Substitutions in a nanobody against a glutaredoxin domain-containing protein

The target is a glutaredoxin domain-containing protein from Methanomicrobiales: MAEVIVYSQKEHPQCEELKGVLREQGVSYREINIHNPEAVIALKEQGCTALEPPVISVRSGNRIQNVLTNDDLFWDGTLIREAVLDLAGKTSSVIT

The starting nanobody, numbered sequentially along its chain: EVQLVESGGGLVQAGGSLRLSCVASGITLGNYRAAWYRQPPGNERDWVATIVYSVTRYADSVKGRFTVSRDNAKNTLYLQMNSLEPEDTATYYCWDNRRKIWGQGTLVTVSS

Co-folded model of the target and the binder:
Amino acid sequence: MAEVIVYSQKEHPQCEELKGVLREQGVSYREINIHNPEAVIALKEQGCTALEPPVISVRSGNRIQNVLTNDDLFWDGTLIREAVLDLAGKTSSVIT
Amino acid sequence: EVQLVESGGGLVQAGGSLRLSCVASGITLGNYRAAWYRQPPGNERDWVATIVYSVTRYADSVKGRFTVSRDNAKNTLYLQMNSLEPEDTATYYCWDNRRKIWGQGTLVTVSS
């Protein structure tokens, strides 16, 4: 089963905004500190070397399948909600 | 060994169409943020279009005429340019946000 993972940091407004969208949409996720050594290794293997939180990914078993970094998620400071929903496997509002 | 190579540029009459390709090697484009920019002769590089997963955004000057897309099986980013105008004349560059790299550019010249 695929699992949504949020790589976050305490007291970070953009992290709270992302988690808010996930909760609003009923998306279950696991949270890990972005500076956790395991997180650093996993993200580095995906080519993510200059990490600013939040980062969101999908994991299946031991493998990270998709990763969106802060720069992918926020366009001019605005969270791109549709990209979050696409990653989480949620599609258009037809499913509401 | 990581590079982006644009192609598909050339000379075209106003009102015509071109499709640009950006083939990535040494990296997988994936579903993360990628973009097209353009640099008109003697001017700054301007943003044209961005894609993340299926979400696209366009500069106002190209909205409705240009379409960005990607084919992950071919590791290629596309820009379909329709209803071209002389003001679209520029060197077009693809941008990979994950590695923060530019391609070499492909020149598009639109004549009246």

All structures and effects on binding described here are computed predictions, not laboratory measurements.

Round 1. With R57→K in CDR2, the nanobody is predicted to bind more weakly than the starting design. R57 lies against the target's W75, whereas the lysine variant has no reliable placement. The charge is conserved, so arginine's flat guanidinium group may simply suit the indole ring better.

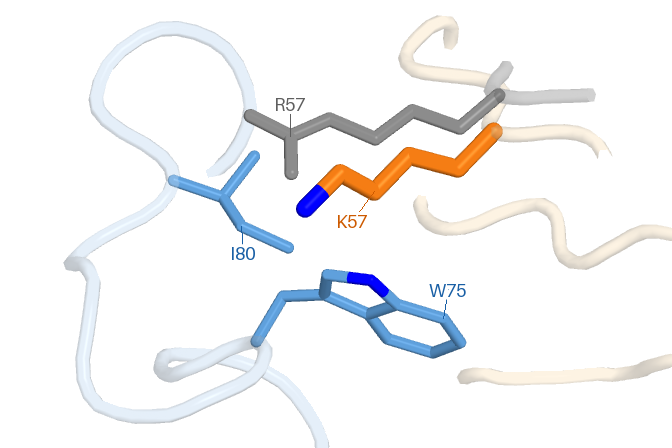
R57→K near target W75 and I80, with the old side chain gray, the new one orange and target residues blue. These views use one predicted model apiece and draw its polar contacts as dashes; the text follows the consensus of the predictions, so the two can differ.

Round 2. The variant N31→K/Y32→W/T50→W is predicted to bind far more tightly and becomes the best design so far. In CDR1, positions 31 and 32 only graze the target around L68, before and after. In CDR2, T50 touches target W75, and the larger W50 also reaches I80, where the binder's V52 takes over from V55. Better coverage of this hydrophobic patch is a plausible cause, though the substitutions are not separated here.

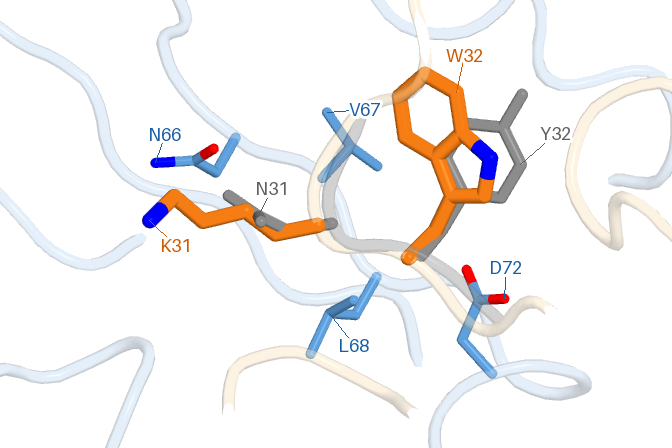
Y32→W and N31→K beside target N66, V67, L68 and D72.

Round 3. Y53→R gives a nanobody predicted to bind much more weakly. The CDR2 tyrosine rests against target N66, L68, D86 and L87, and with arginine the complex cannot be modelled with confidence. Despite the nearby aspartate, a charged group probably sits poorly among these leucines.

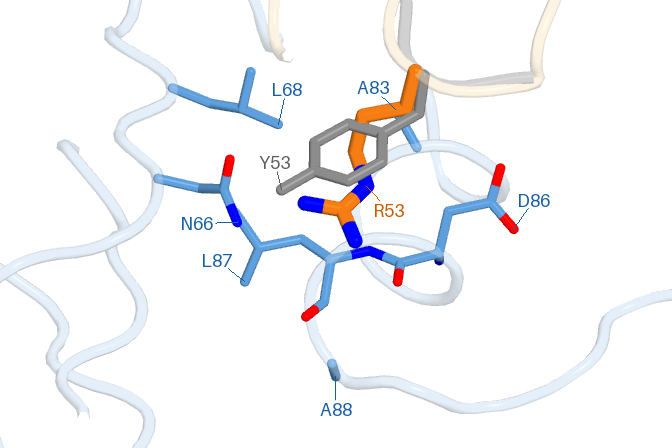
Y53→R laid onto the earlier pose, with target N66, L68, D86 and L87.

Round 4. Predicted binding is also far weaker with Y53→F/N97→Y, and no dependable complex emerges. Phenylalanine removes only a hydroxyl from position 53. In CDR3, however, N97 hydrogen-bonds to the target's D71 backbone and to D72, and a bulky tyrosine is unlikely to reproduce that geometry. Either substitution could contribute.

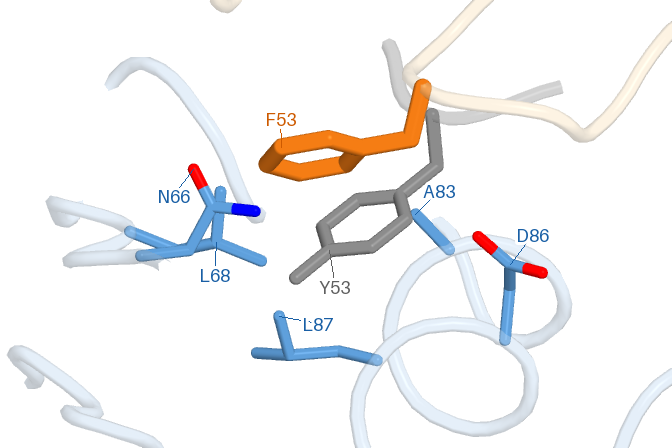
Y53→F among target N66, L68, A83, D86 and L87.

Round 5. Combining R33→S/Y53→F yields a design predicted to bind much more weakly. F53 keeps the tyrosine's contacts, which points suspicion at CDR1. There R33 hydrogen-bonds to the backbone of target D71 and F74, forms a salt bridge with D71 and lies against W75. Serine retains the main-chain bond to D72 and adds another hydrogen bond to it, but loses the rest, presumably because it is short and uncharged.

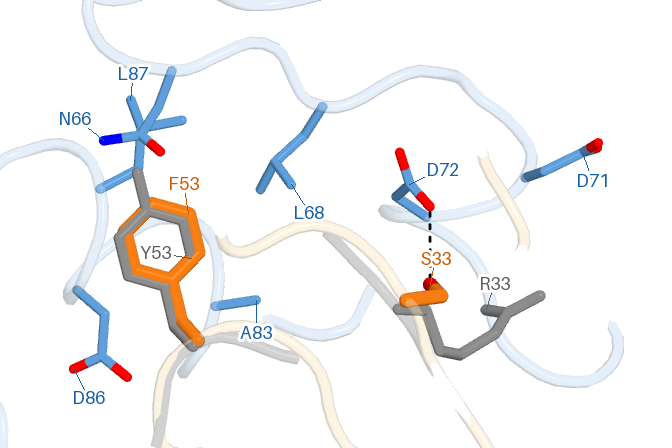
Y53→F and R33→S with target L68, D71, D72, D86 and L87.

Round 6. Y53→V is predicted to bind more tightly and is carried forward. Valine gives up target N66 and L68 and settles against the helix at A83, D86 and L87. Meanwhile the binder's K31 gains contact with N66, although V52 leaves I80 and S54 loses a backbone hydrogen bond to D86. A compact hydrophobic side chain seems to fit this helical surface better than a ring.

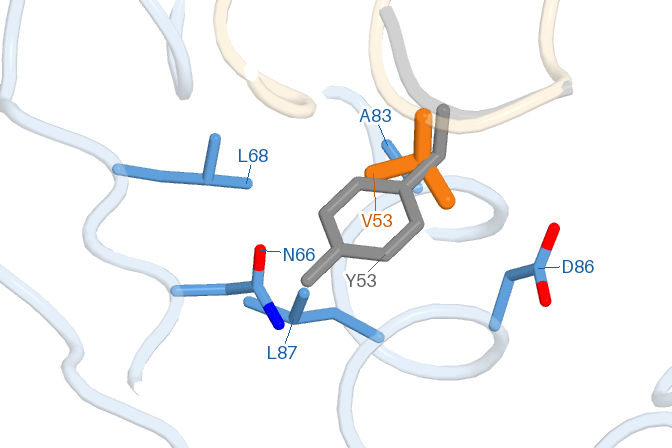
Y53→V beside target N66, L68, A83, D86 and L87.

Round 7. The combination W32→G/W50→T/R57→K is predicted to bind far more weakly than the best design so far. T50 no longer reaches target I80, and the binder's framework W47 loses W75, though V52 and K57 now rest against that ring. V53 shifts from L87 to L68, and N97 loses its bond to D72. Position 32 hardly meets the target either way, but glycine may loosen CDR1. The loss cannot be assigned to one substitution.

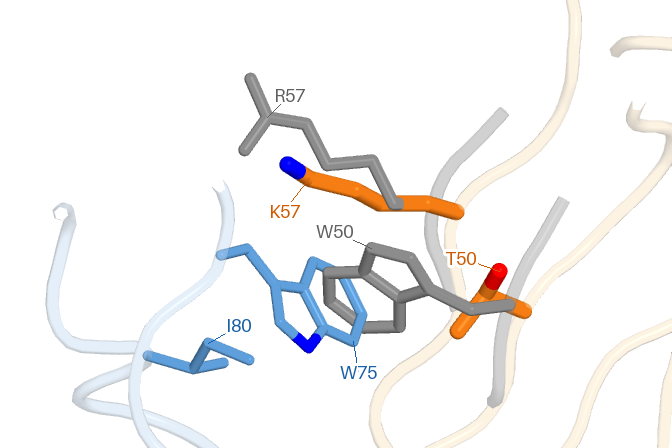
W50→T and R57→K next to target W75 and I80.

Round 8. With K31→T/V52→H, the nanobody is predicted to bind much more weakly, and its position on the target becomes uncertain. K31 had touched target N66, while V52 fitted against L68 and A83. A larger, polar histidine could disturb that nonpolar site, although the shortening of residue 31 may matter too.

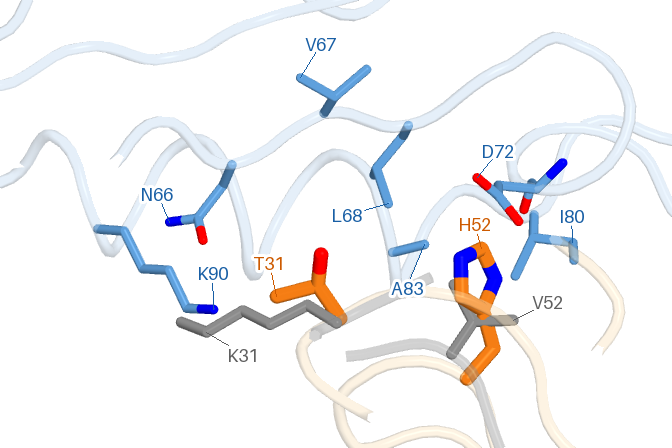
V52→H and K31→T with target N66, L68, I80 and A83.

Round 9. On its own, W50→T is predicted to bind more weakly. Threonine keeps target W75 but not I80, and the binder's W47 again loses W75. V52 trades L68 for W75 and I80, and K31 gains a backbone hydrogen bond to N66, evidently without making up the difference. This isolates a benefit from W50, probably its broad hydrophobic face. The milder loss than in round 7 suggests that the other substitutions there added to the cost.

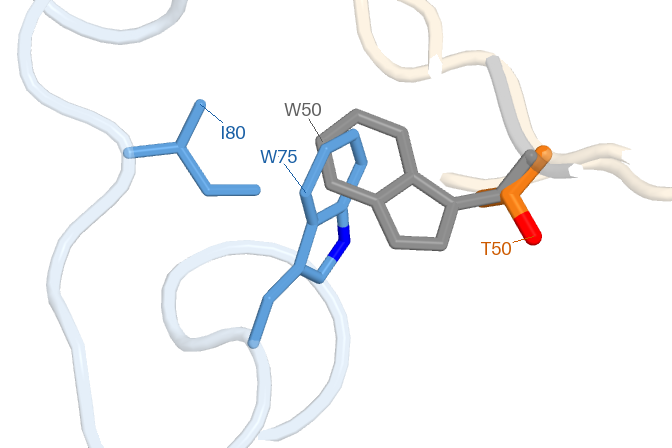
W50→T against target W75 and I80.

Round 10. The CDR3 charge reversal R98→E is predicted to bind far more weakly. Arginine hydrogen-bonds to the backbone of target Q46 and V67 and leans on C48, while the glutamate variant finds no convincing orientation. Glutamate cannot donate hydrogen bonds to backbone carbonyls, and it would also bring negative charge close to target D72.

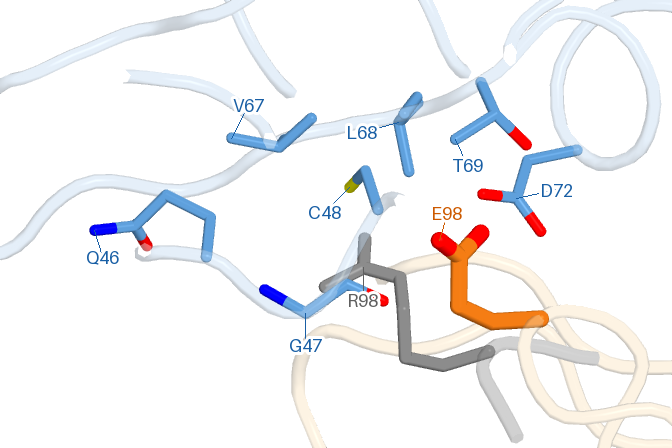
R98→E laid onto the earlier pose, with target Q46, C48, V67 and D72.

Round 11. For V53→G/R57→A/N97→H, predicted binding is much weaker and the complex is poorly defined. Glycine removes the side chain that meets target A83, D86 and L87. Alanine removes an arginine that by now only brushes W75, and histidine alters the group that bonds to D71 and D72. Their separate effects are unknown.

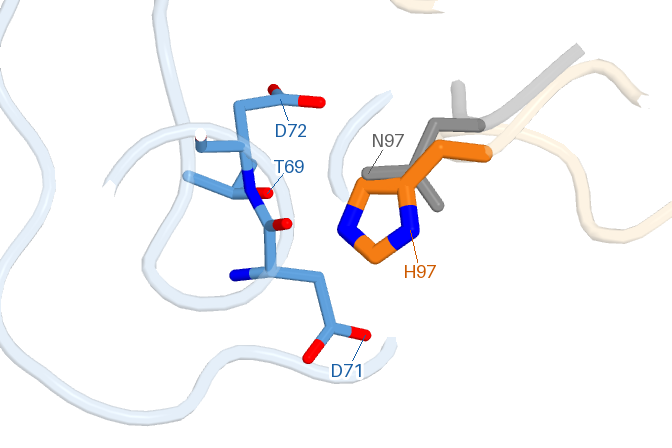
N97→H laid onto the earlier pose, near target T69, D71 and D72.

Round 12. A design carrying V52→D/V55→N/R98→T is predicted to bind far more weakly, with no trustworthy docking. The binder's V52 had contacted target L68 and A83, and V55 had contacted E82 and A83. Polar replacements would be costly to bury there, especially aspartate near the acidic E82 and D86. Arginine's bonds to the target backbone are removed at the same time, so the causes remain entangled.

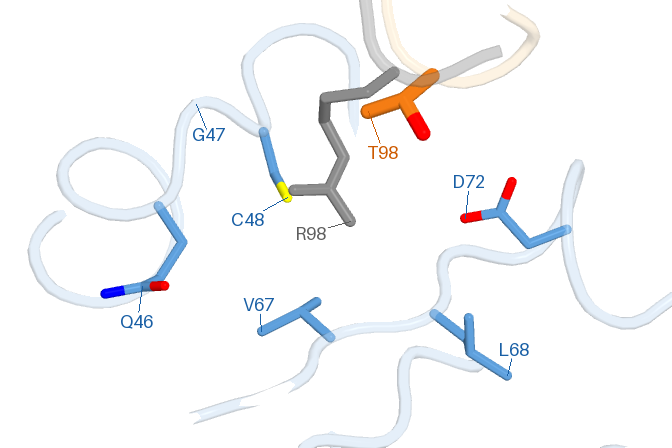
R98→T laid onto the earlier pose, with target Q46, C48, V67 and D72.

Round 13. S54→R/R57→Q is predicted to bind much more weakly. The binder's S54 hydrogen-bonds to target D86, and R57 makes only marginal contact with W75. Arginine at 54 might in principle pair with D86, but the variant has no well-defined binding mode. The site may need a small donor, or the change at 57 may matter more than its contacts suggest.

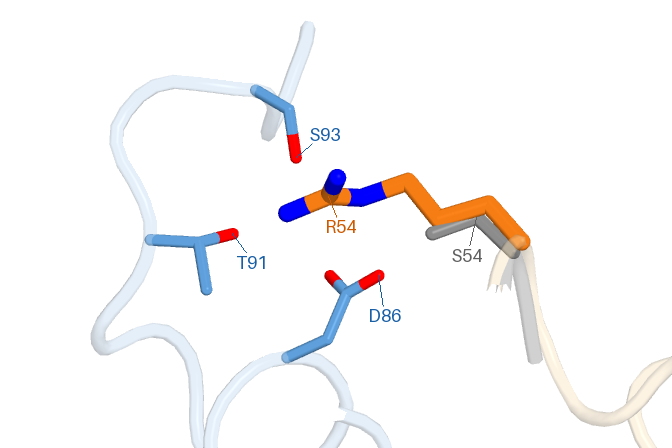
S54→R laid onto the earlier pose, near target D86, T91 and S93.

Round 14. Taken alone, R98→T is predicted to bind far more weakly, again without a reliable complex. This substitution could therefore account for round 12, leaving the role of its valine replacements open. Since neutral threonine fares badly as well as glutamate, repulsion is unlikely to be the whole explanation. Arginine's reach and hydrogen bonding to the backbone of target Q46 and V67 appear to matter.

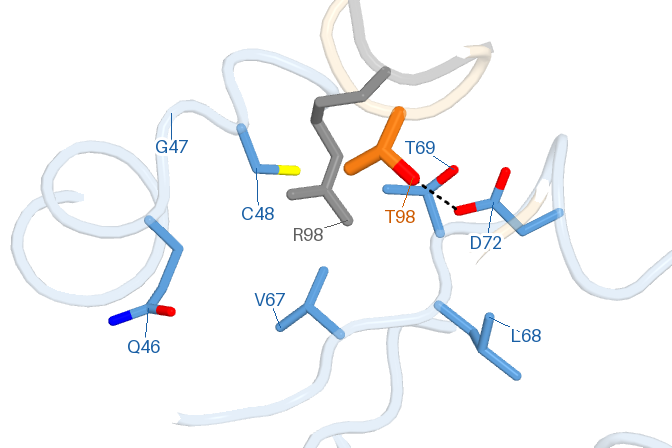
R98→T with target Q46, C48, V67 and D72.

Round 15. The pair W50→V/S54→D is predicted to bind much more weakly, and its placement is unresolved. Valine offers target W75 and I80 far less surface than tryptophan. Aspartate replaces the serine bonded to target D86 with a like charge. Because the similarly small T50 still docked in round 9, repulsion is a reasonable suspect, though it is not isolated.

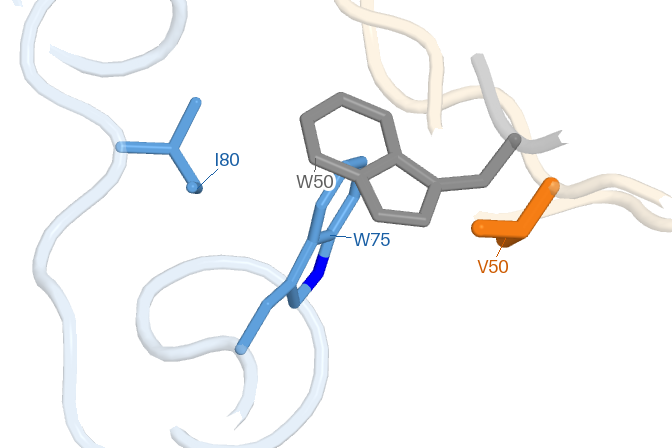
W50→V beside target W75 and I80.

Round 16. With K31→E/W32→M/N97→T, the nanobody is predicted to bind more weakly. E31 keeps target N66 and gains a salt bridge with K90, while M32 stays peripheral. T97 touches D71 but lacks asparagine's hydrogen bonds to D71 and D72, and the neighbouring R98 loses its bond to Q46 while gaining contact with T69. The lost CDR3 bonds may outweigh the new ion pair.

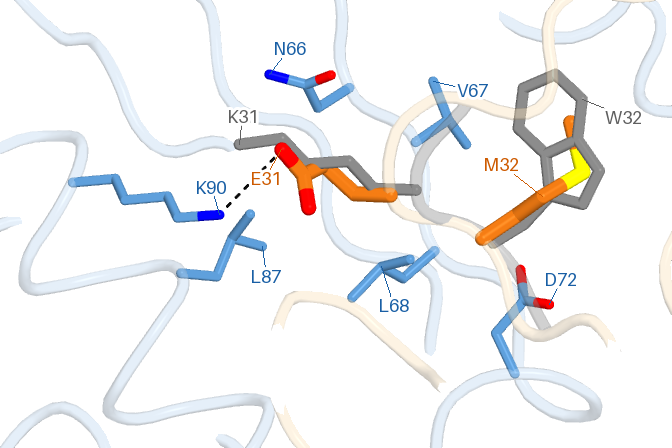
K31→E and W32→M with target N66, L68, D72 and K90.

Round 17. W32→Y/A34→N is predicted to bind more tightly and is kept. The restored tyrosine skims target V67, L68 and D72 just as tryptophan did, and position 34 makes no consistent target contact before or after. The binder's K31 newly reaches L87. These contacts do little to explain the gain, which might come from a subtle adjustment of CDR1 by either substitution.

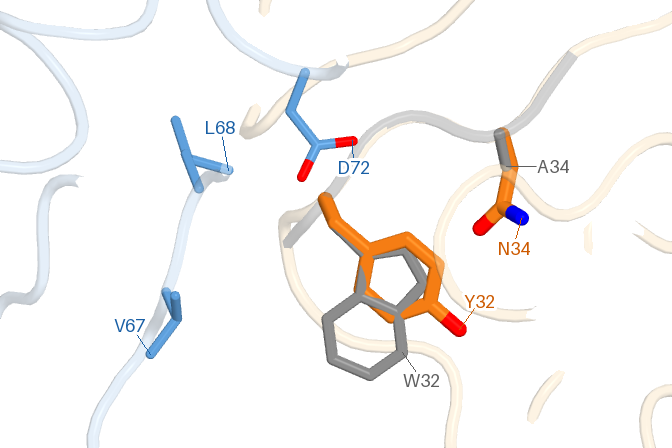
W32→Y and A34→N near target V67, L68 and D72.

The round 17 design is the best overall. It carries N31→K/A34→N/T50→W/Y53→V relative to the start, has a confidently modelled interface and is predicted to bind far more tightly than the starting nanobody.

Its sequence is: EVQLVESGGGLVQAGGSLRLSCVASGITLGKYRNAWYRQPPGNERDWVAWIVVSVTRYADSVKGRFTVSRDNAKNTLYLQMNSLEPEDTATYYCWDNRRKIWGQGTLVTVSS

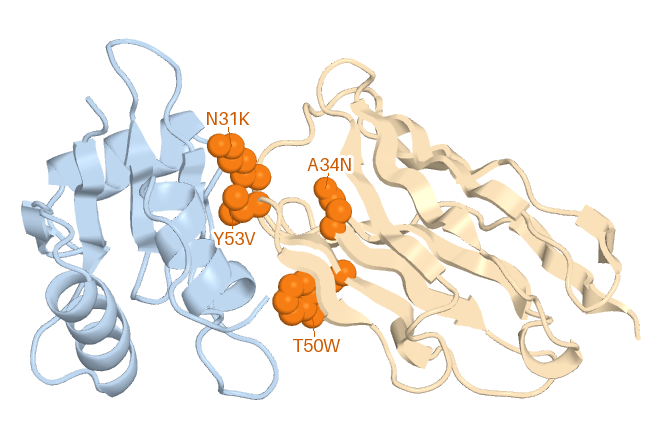
The final complex, with the target pale blue, the binder pale orange and side chains that differ from the start as orange spheres.

The predictions favor a binder that covers the target's hydrophobic patches and supplies hydrogen-bond donors and positive charge around D71 and D72. Target W75 and I80 suit a large aromatic residue at binder position 50, supported by W47 against W75. The surface around target L68, A83 and L87 suits compact hydrophobic residues, with valine preferred at 53 and retained at 52 and 55.

On the polar side, the clearest predicted requirement is the binder's R98, which in the final design bonds to the V67 backbone and forms a salt bridge with D72. R33 and N97 bond to the D71–D72 region, K100 pairs with D71, and S54 bonds to D86, although none of these was changed alone. R57, preferred to lysine at the start, ends up paired with target E82.

The predictions argue against shortening or reversing the charge of R98, shrinking W50 and putting arginine at 53. Less certainly, since the evidence comes from combined substitutions, they disfavor replacing R33 or N97, making 52 polar, and placing a bulky or acidic residue at 54.